# Mutational analysis of a nanobody designed against a stress-response A/B barrel protein

The target was a stress-response A/B barrel domain-containing protein from an Actinomycetota bacterium. The starting design, a nanobody, addressed a largely helical site on its surface.

Target sequence: MLEHVVLFRLPPGQLAGLDGFISALKQFLGECGDIVESRVVGDLGLRAANDRAYHVMAVIRFEDAASFLDYVGSEAHQTFLRDVIRARNVALAGIQVPSKTLEC

Starting nanobody: QVQLVESGGGLVQAGGSLRLSCAASGSSISSFIPGWYRQAPGKQRELVAAILFNGDLIYADSVKGRFTISRDNAKNTVYLQMNSLKPGDTAVYYCNLLSATDIDSPRYWGQGTQVTVSS

Predicted starting complex, target first:
């Protein structure tokens, strides 16, 4: 099991579209056949925002690296990146980590 | 435009070996995650093997210990060595190059090469 964790930042002046972005993201993830489960959450707004603050986090769980590669190369993923991320100039940062986290 | 041409498929007896080659042109394979997929009749295409950017190799459980993926960047070629072949390995084998960063052309596929394993 691995998790793909992605942070999304909408451009300044487009925050009114945040709910629409979250809906598009959830719809896209629902179209993916390789995902074990996913979680999409908004930032709580507990710190002062600036131009670099992220607005949305997605945590996407995959069975293995093969499933993640299928997701990255899928038509649904390509369409989402082109029609939502690039088209709306959404910034993102991502990491892939083991699902089993530290229990200290 | 990246073009991929597979070769080395054919008919082989169970227990035998084949070596598939995938010659790439139009771009260096070092810019991609190279992989082999296969599709048997009536089944979905499945990943057989891939080389990750960190050099790690991933294999389908059904082929571990029998198949080896490799590459030769100087020849711009990806290989799949298939040993101890079983009738269940019968499929069309496809070479694939995946880019995580080029959303206009994220994947390239070859036309496929048939592998048939007789009992």
């Amino acid at each position: 099991m691995l998790e793909h964790v992605v942070l999304f930042r909408l451009p300044p002046g487009q925050l009114a579209g945040l709910d629409g972005f979250i809906s598009a993201l959830k719809q896209f993830l629902g179209e993916c056949g390789d995902i074990v489960e996913s979680r999409v959450v908004g930032d709580l707004g507990l710190r002062a925002a600036n131009d670099r603050a992220y607005h949305v986090m997605a945590v996407i769980r995959f069975e293995d690296a093969a499933s993640f590669l299928d997701y990255v190369g899928s038509e649904a993923h390509q369409t989402f990146l082109r029609d939502v991320i690039r088209a709306r100039n959404v910034a993102l940062a991502g990491i892939q980590v083991p699902s089993k986290t530290l229990e200290c | 435009q990246v073009q991929l041409v597979e070769s080395g498929g054919g008919l082989v007896q169970a227990g035998g070996s084949l070596r598939l080659s995938c010659a790439a042109s139009g771009s260096s394979i070092s810019s991609f995650i190279p992989g082999w997929y296969r599709q048997a009749p009536g089944k979905q295409r499945e990943l057989v093997a891939a080389i990750l950017f960190n050099g790690d190799l991933i294999y389908a459980d059904s082929v571990k210990g029998r198949f080896t993926i490799s590459r030769d960047n100087a020849k711009n070629t990806v290989y799949l060595q298939m040993n101890s072949l079983k009738p269940g390995d019968t499929a069309v084998y496809y070479c694939n190059l995946l880019s995580a960063t080029d959303i206009d052309s994220p994947r390239y596929w070859g036309q496929g090469t048939q592998v048939t394993v007789s009992s």

The structures were all modeled, so every effect on binding is a prediction rather than a measurement. Residues are numbered sequentially along each chain, without an antibody numbering scheme.

Initially, the nanobody's framework and three binding loops (CDR1 to CDR3) gathered around target Ala65, Ala66, Leu69 and Asp70, while CDR3 continued past Val72 and Gly73 to Gln78, Leu81 and Arg86. Each round mutated the best design so far, termed the reference, and was judged against it.

## 1. P34M+I58V

Binder Pro34, in CDR1, had no lasting target contact, whereas Ile58, in CDR2, rested on target Ala65. The P34M+I58V variant was expected to bind more weakly than the reference. Its placement was uncertain, leaving open whether the loss of proline's rigidity or the shorter side chain at 58 was responsible.

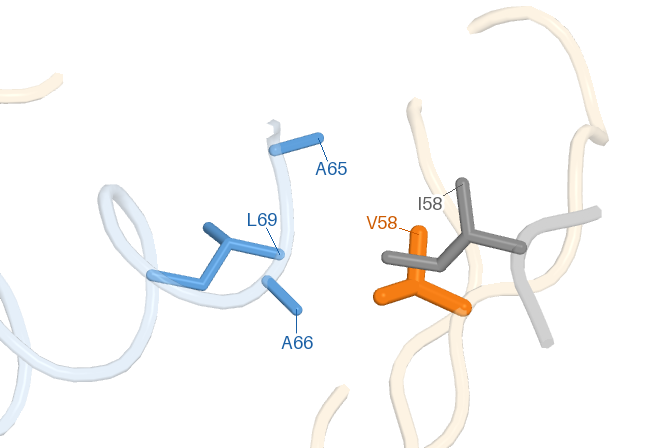
I58V near target Ala65, Ala66 and Leu69, with the old side chain gray, the new one orange and target residues blue. Throughout, dashed lines are the polar contacts of just the one model drawn; the text goes by what most predictions agree on, which may be fewer bonds.

## 2. L52N+L98Y+P106H

Binder Leu52 (CDR2) and Leu98 (CDR3) both met target Leu69, with Leu98 also reaching Val72, and Pro106 (CDR3) lay against target Gln78. Given L52N+L98Y+P106H, predicted binding dropped. No reliable binding geometry emerged. Polar groups may have suited these nonpolar contacts poorly, but no single mutation could be blamed.

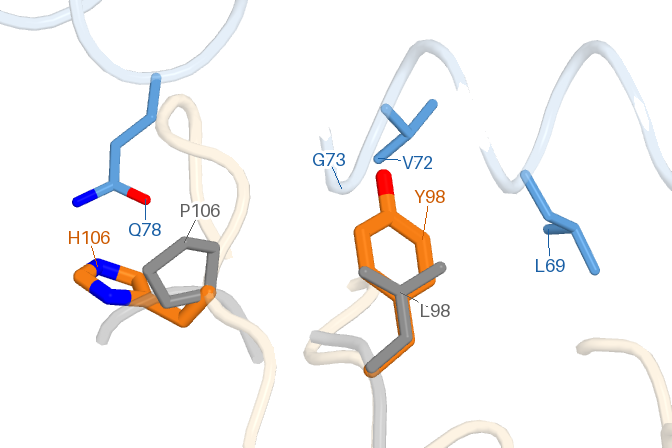
L98Y and P106H, overlaid on the earlier design's pose, near target Leu69, Val72, Gly73 and Gln78.

## 3. I33N

Binder Ile33, in CDR1, leaned on target Leu69. With I33N, the nanobody was predicted to bind worse. The variant could not be placed with confidence. Asparagine's amide needs hydrogen-bond partners that a leucine side chain cannot supply, which plausibly explained the loss.

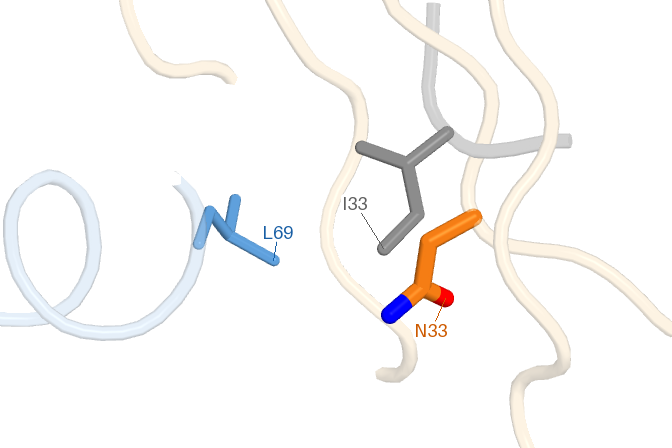
I33N beside target Leu69.

## 4. A50E+L52V+R107N

In CDR2, binder Ala50 grazed target Leu69 and Leu52 pressed against it. Arg107, in CDR3, formed a salt bridge with target Asp70 and hydrogen bonds to the Leu69 and Gly73 backbone. The computed verdict on A50E+L52V+R107N was reduced binding. The arrangement of the complex became uncertain. A charge beside Leu69, a shorter residue at 52 and removal of the arginine were all possible causes.

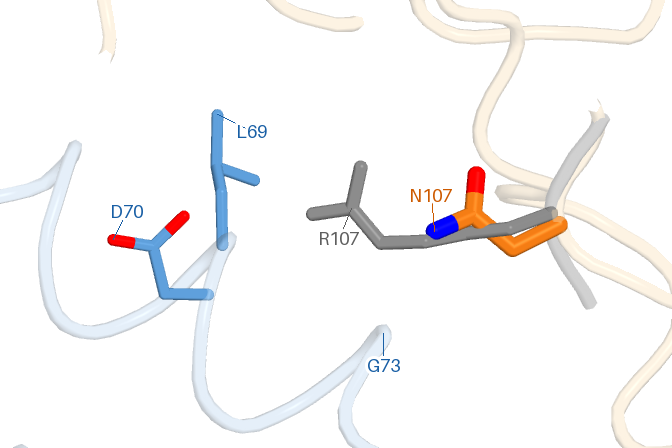
R107N, overlaid on the earlier design's pose, near target Leu69, Asp70 and Gly73.

## 5. A100T

Binder Ala100, in CDR3, had no consistent partner on the target. For A100T, predicted binding improved over the reference. Thr100 now reached target Val72, suggesting that its branched side chain covered nonpolar surface beyond alanine's reach. This variant became the reference.

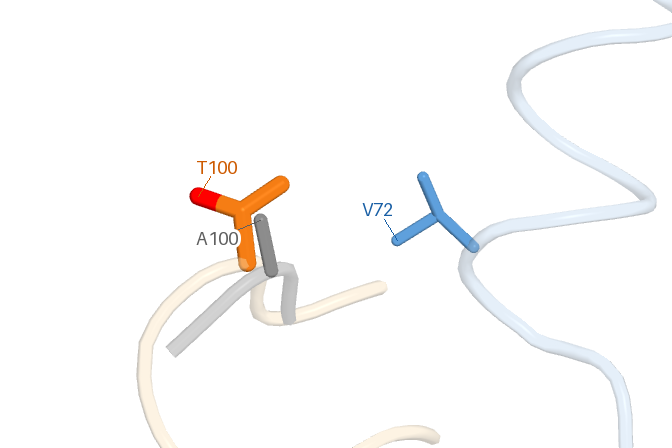
A100T beside target Val72.

## 6. D102M+D104Y+P106A

Within CDR3, binder Asp102 lacked a stable contact, Asp104 formed a salt bridge with target Arg86, and Pro106 lay against target Gln78. When D102M+D104Y+P106A was modeled, the complex was stabilized, and all three mutations were carried forward.

Met102 reached Val6, Leu92 and Gly94 on the target's strands, while Tyr104 only brushed Leu81 and Arg86, and Ala106 brushed Gln78. Binder Ile103 traded target Leu81 and Arg82 for Ile85 and a backbone hydrogen bond to Arg86. Binder Ser105 gained a hydrogen bond to the target's Val72 backbone, and binder Leu98 lost touch with Leu69. New hydrophobic burial probably outweighed the lost salt bridge, although the mutations were not separated.

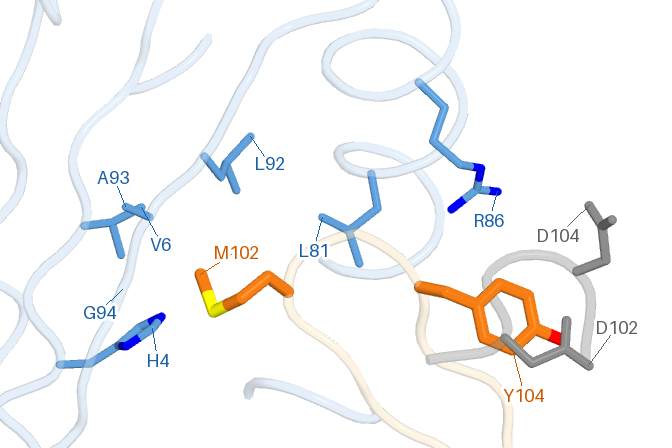
D102M and D104Y, with the old binder overlaid on the new pose, near target Val6, Leu81, Arg86, Leu92 and Gly94.

## 7. F32Y

Binder Phe32, in CDR1, made no persistent target contact. The F32Y variant was expected to bind about as tightly as the reference. Tyr32 also stayed clear of the target, so its hydroxyl presumably had little to contribute. The mutation was not retained.

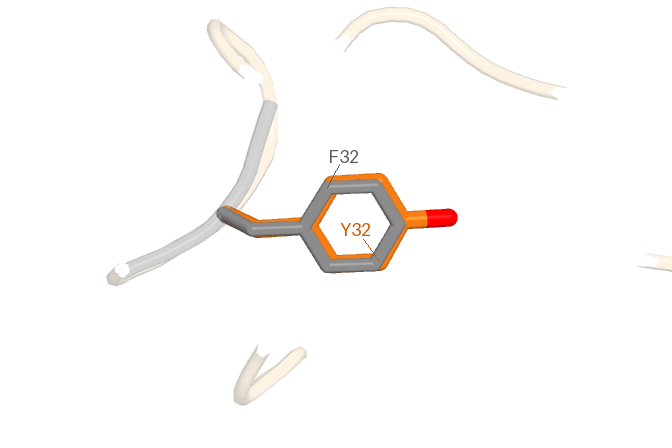
F32Y, with no target residue near enough to be drawn.

## 8. F53Y+S99F

Neither binder Phe53 (CDR2) nor Ser99 (CDR3) engaged the target consistently. Given F53Y+S99F, predicted binding rose, and the variant became the reference.

Neither new residue held a contact either. Elsewhere, binder framework Tyr37 gained a hydrogen bond to target Asp70, Leu98 returned to target Leu69, and Thr100 renewed a lapsed contact with target Val72, while Ile58 left Leu69. The benefit may have come indirectly through loop positioning, and could not be assigned to either mutation.

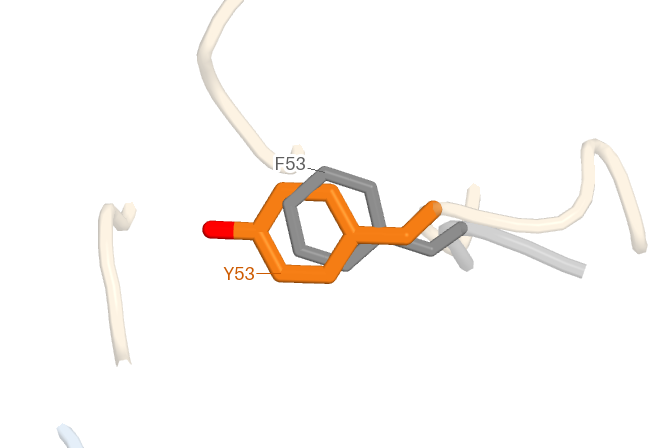
F53Y, with no target residue within drawing range.

## 9. I58W

Binder Ile58 now covered target Ala65 and Ala66. With I58W, the nanobody was predicted to bind much as before. Trp58 touched only Ala66, and binder Leu52 lost its contact with target Leu69. This edge of the site seemed to tolerate bulk without rewarding it, and Ile58 was kept.

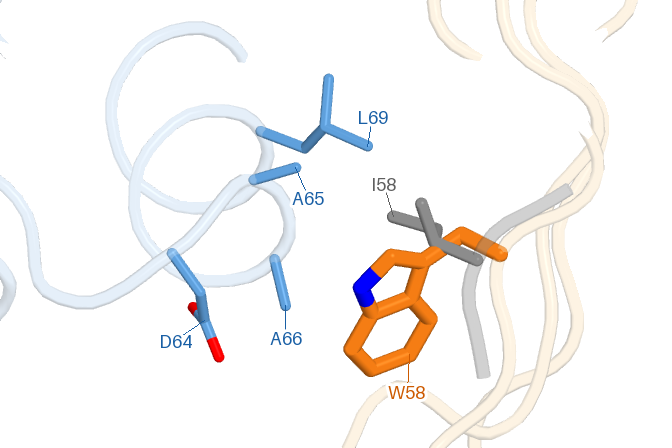
I58W near target Asp64, Ala65, Ala66 and Leu69.

## 10. M102G+I103D

Binder Met102 lay across target His4, Val6, Leu92 and Gly94. Its CDR3 neighbor Ile103 contacted target Ile85 and hydrogen-bonded to Arg86 through its backbone. The computed verdict on M102G+I103D was reduced binding. Gly102 only skimmed target Leu81 and Leu92, while Asp103 kept the backbone bond but lost Ile85. Removing two hydrophobic side chains was the likely cause, though their shares were unknown.

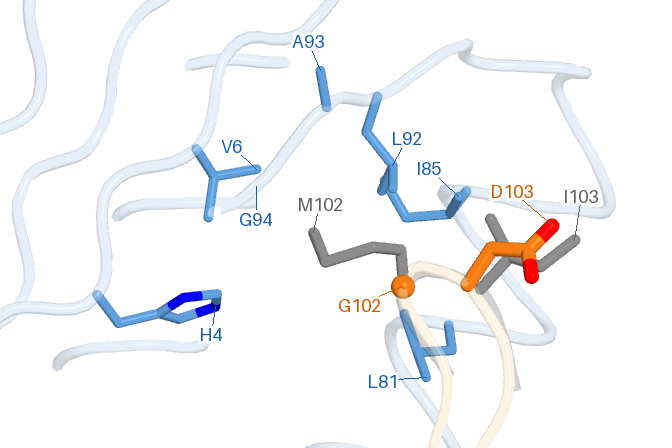
M102G and I103D near target His4, Val6, Leu81, Ile85, Leu92 and Gly94.

## 11. S105H

Binder Ser105, in CDR3, hydrogen-bonded to the backbone of target Val72. For S105H, predicted binding deteriorated sharply.

His105 kept that bond, added one to target Gln78, and pressed against Val72, Gly73 and Gln78. However, binder Tyr37 lost its bond to target Asp70, and binder Ile103 shifted from target Ile85 to Leu92. The ring may have crowded a space suited to serine, so that additional contacts came with a poorer overall fit.

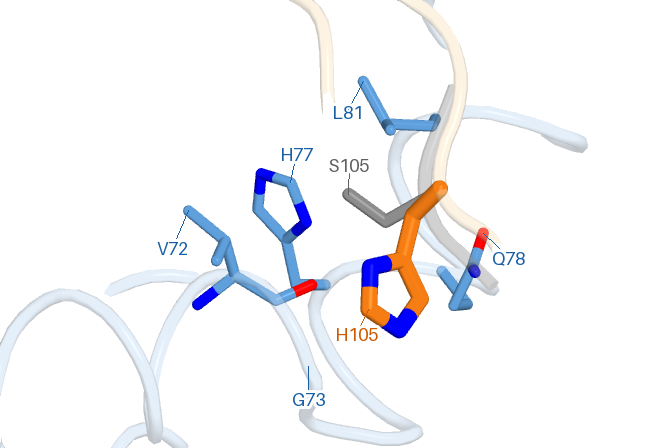
S105H near target Val72, Gly73, His77, Gln78 and Leu81.

## 12. M102I

Binder Met102 spanned target His4, Val6, Leu92 and Gly94. When M102I was modeled, the stability of the complex was essentially unaffected. Ile102 retained Val6 and Leu92, and binder Ile103 moved from target Ile85 to Leu92. Covering those two aliphatic strand residues appeared sufficient. The reference kept Met102.

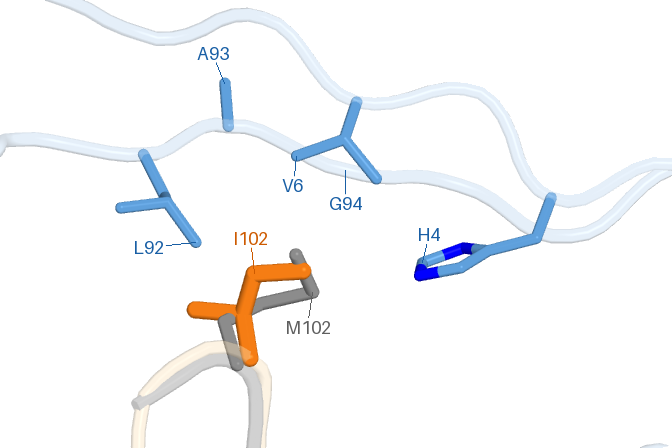
M102I near target His4, Val6, Leu92, Ala93 and Gly94.

## 13. T100F+S105D

Both CDR3 residues engaged target Val72, binder Thr100 by side-chain contact and Ser105 by a hydrogen bond to its backbone. The T100F+S105D variant was expected to bind far more weakly than the reference.

Phe100 reached target Phe68 as well as Val72. Asp105 exchanged the Val72 bond for one to target His77 and touched Gln78, while binder Tyr37 lost target Asp70. Aspartate cannot donate serine's hydrogen bond, which may have mattered, but the bulk of Phe100 could also have contributed.

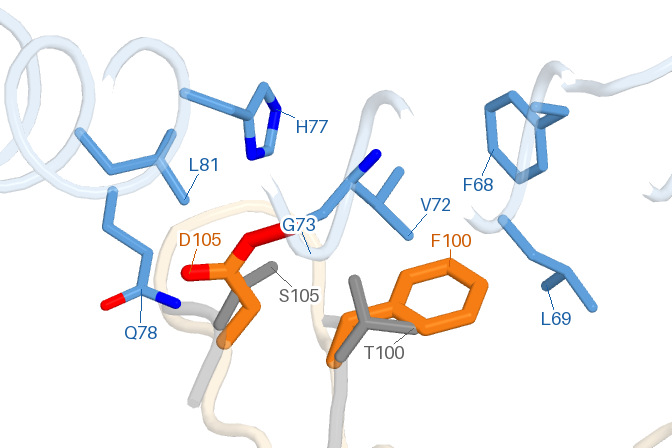
T100F and S105D near target Phe68, Val72, His77 and Gln78.

## 14. A50V

Binder Ala50, in CDR2, made only glancing contact with target Leu69. Given A50V, predicted binding stayed about level, and the reference stood. Val50 likewise only grazed Leu69. Binder Ile33 and Leu52 lost their contacts with that residue, and binder Tyr37 its bond to target Asp70. The contacts did not explain why these losses cost so little.

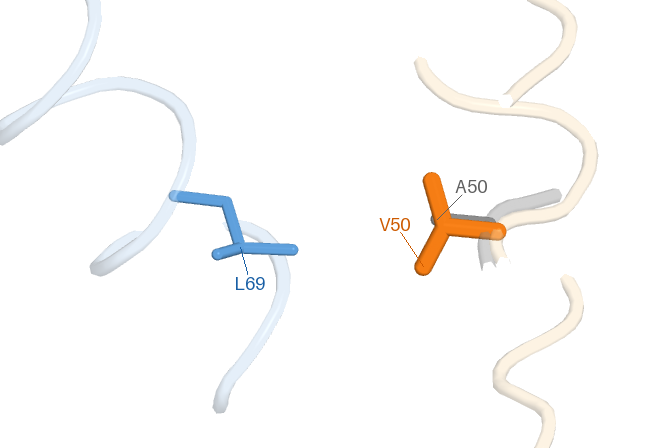
A50V beside target Leu69.

## 15. I58L

Binder Ile58 sat against target Ala65 and Ala66. With I58L, the nanobody was predicted to bind about equally well. Leu58 preserved both contacts, consistent with a shallow patch indifferent to side-chain branching. The mutation was not adopted.

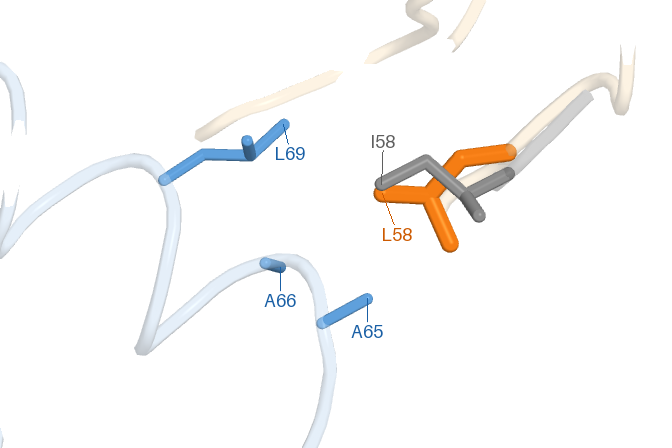
I58L near target Ala65, Ala66 and Leu69.

## 16. A106L+R107P

In CDR3, binder Ala106 lightly touched target Gln78, and Arg107 hydrogen-bonded to the backbone of target Leu69. The computed verdict on A106L+R107P was reduced binding.

Leu106 found no stable partner, and Pro107 lay against Gln78 instead. Binder Tyr37 and Leu98 also lost target Asp70 and Leu69, respectively. Proline cannot donate a hydrogen bond and may have redirected the loop, although its effect was not isolated.

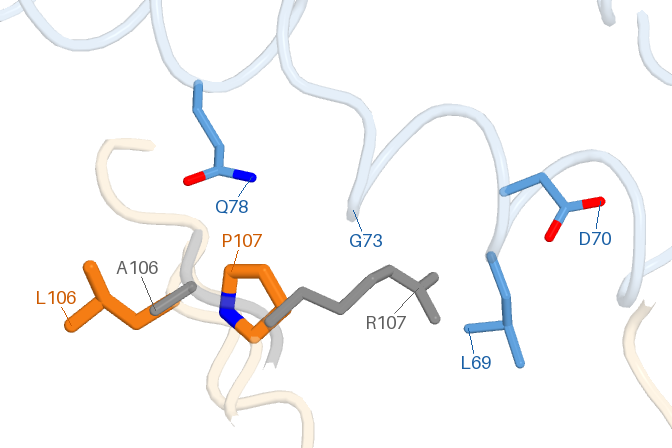
A106L and R107P near target Leu69, Asp70, Gly73 and Gln78.

## 17. L52P+S105P+R107K

Binder Leu52 contacted target Leu69, while Ser105 and Arg107 hydrogen-bonded to the target backbone at Val72 and Leu69, respectively. For L52P+S105P+R107K, predicted binding deteriorated greatly.

Pro52 disengaged, Pro105 touched target Leu81 without the Val72 bond, and Lys107 bonded to the target's Gly73 backbone instead. Binder Ile103 left target Ile85 for Arg86 and Leu92. Two new prolines may have distorted CDR2 and CDR3, but individual effects remained unresolved.

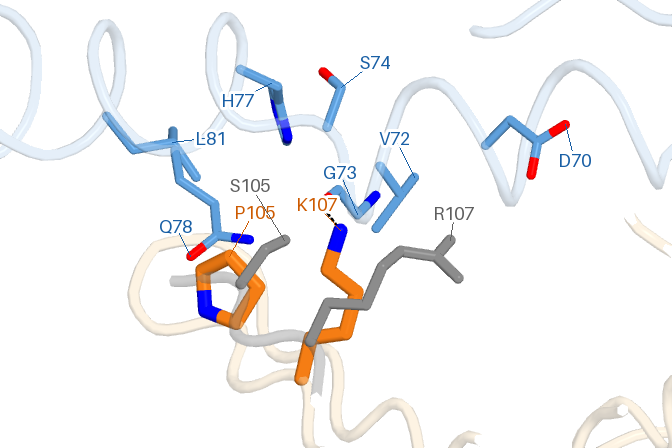
S105P and R107K near target Asp70, Val72, Gly73 and Leu81.

## 18. L98Y+I103D

In CDR3, binder Leu98 contacted target Leu69, and Ile103 met target Ile85 while its backbone bonded to Arg86. When L98Y+I103D was modeled, the complex was strongly destabilized. No dependable placement was found. A bulky phenol and a carboxylate probably suited these aliphatic partners poorly, although neither was tested alone.

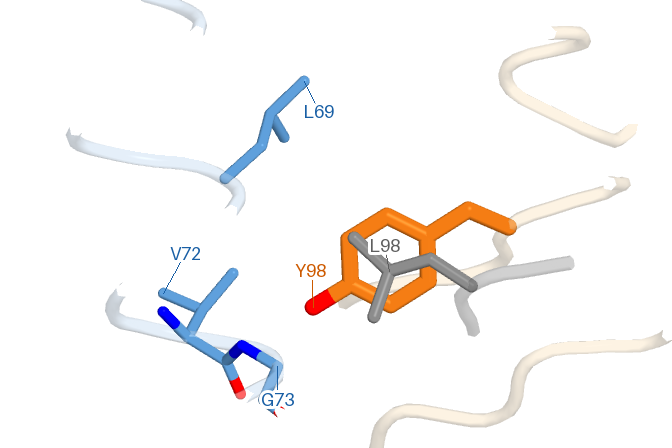
L98Y near target Leu69, Val72 and Gly73.

## The final design and the preferences of the target

The best design came from round 8 and carried F53Y+S99F+A100T+D102M+D104Y+P106A. It was predicted to bind far better than the starting nanobody, with a confidently modeled interface.

Final nanobody: QVQLVESGGGLVQAGGSLRLSCAASGSSISSFIPGWYRQAPGKQRELVAAILYNGDLIYADSVKGRFTISRDNAKNTVYLQMNSLKPGDTAVYYCNLLFTTMIYSARYWGQGTQVTVSS

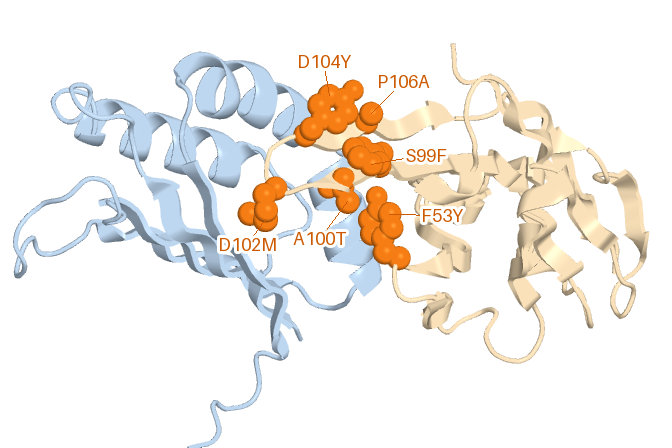
The final complex, with the target pale blue, the binder pale orange and side chains that differ from the start as orange spheres.

The predictions favored hydrophobic coverage of two regions. On the helical surface, binder Ile33, Leu52 and Leu98 surrounded target Leu69, Leu47 and Ile58 covered the neighboring alanines, and Thr100 met Val72. Binder position 58 accepted isoleucine, leucine or tryptophan. On the strands, target Val6 and Leu92 were served about equally by methionine or isoleucine at binder position 102, with binder Ile103 and Tyr104 alongside at target Ile85 and Arg86.

The favored polar contacts were hydrogen bonds from binder Ser105 and Arg107 to the target's helical backbone and from the Ile103 backbone to target Arg86. The bond from binder Tyr37 to target Asp70 appeared dispensable in one variant, and the final model needed neither starting salt bridge.

The predictions argued most clearly for keeping a small hydrogen-bond donor at binder position 105, since every variant replacing serine fared far worse, histidine even on its own. They also disfavored asparagine at 33. On weaker evidence from combined mutations, they advised against tyrosine at 98, glycine at 102, aspartate at 103, and replacement of Leu52 or Arg107.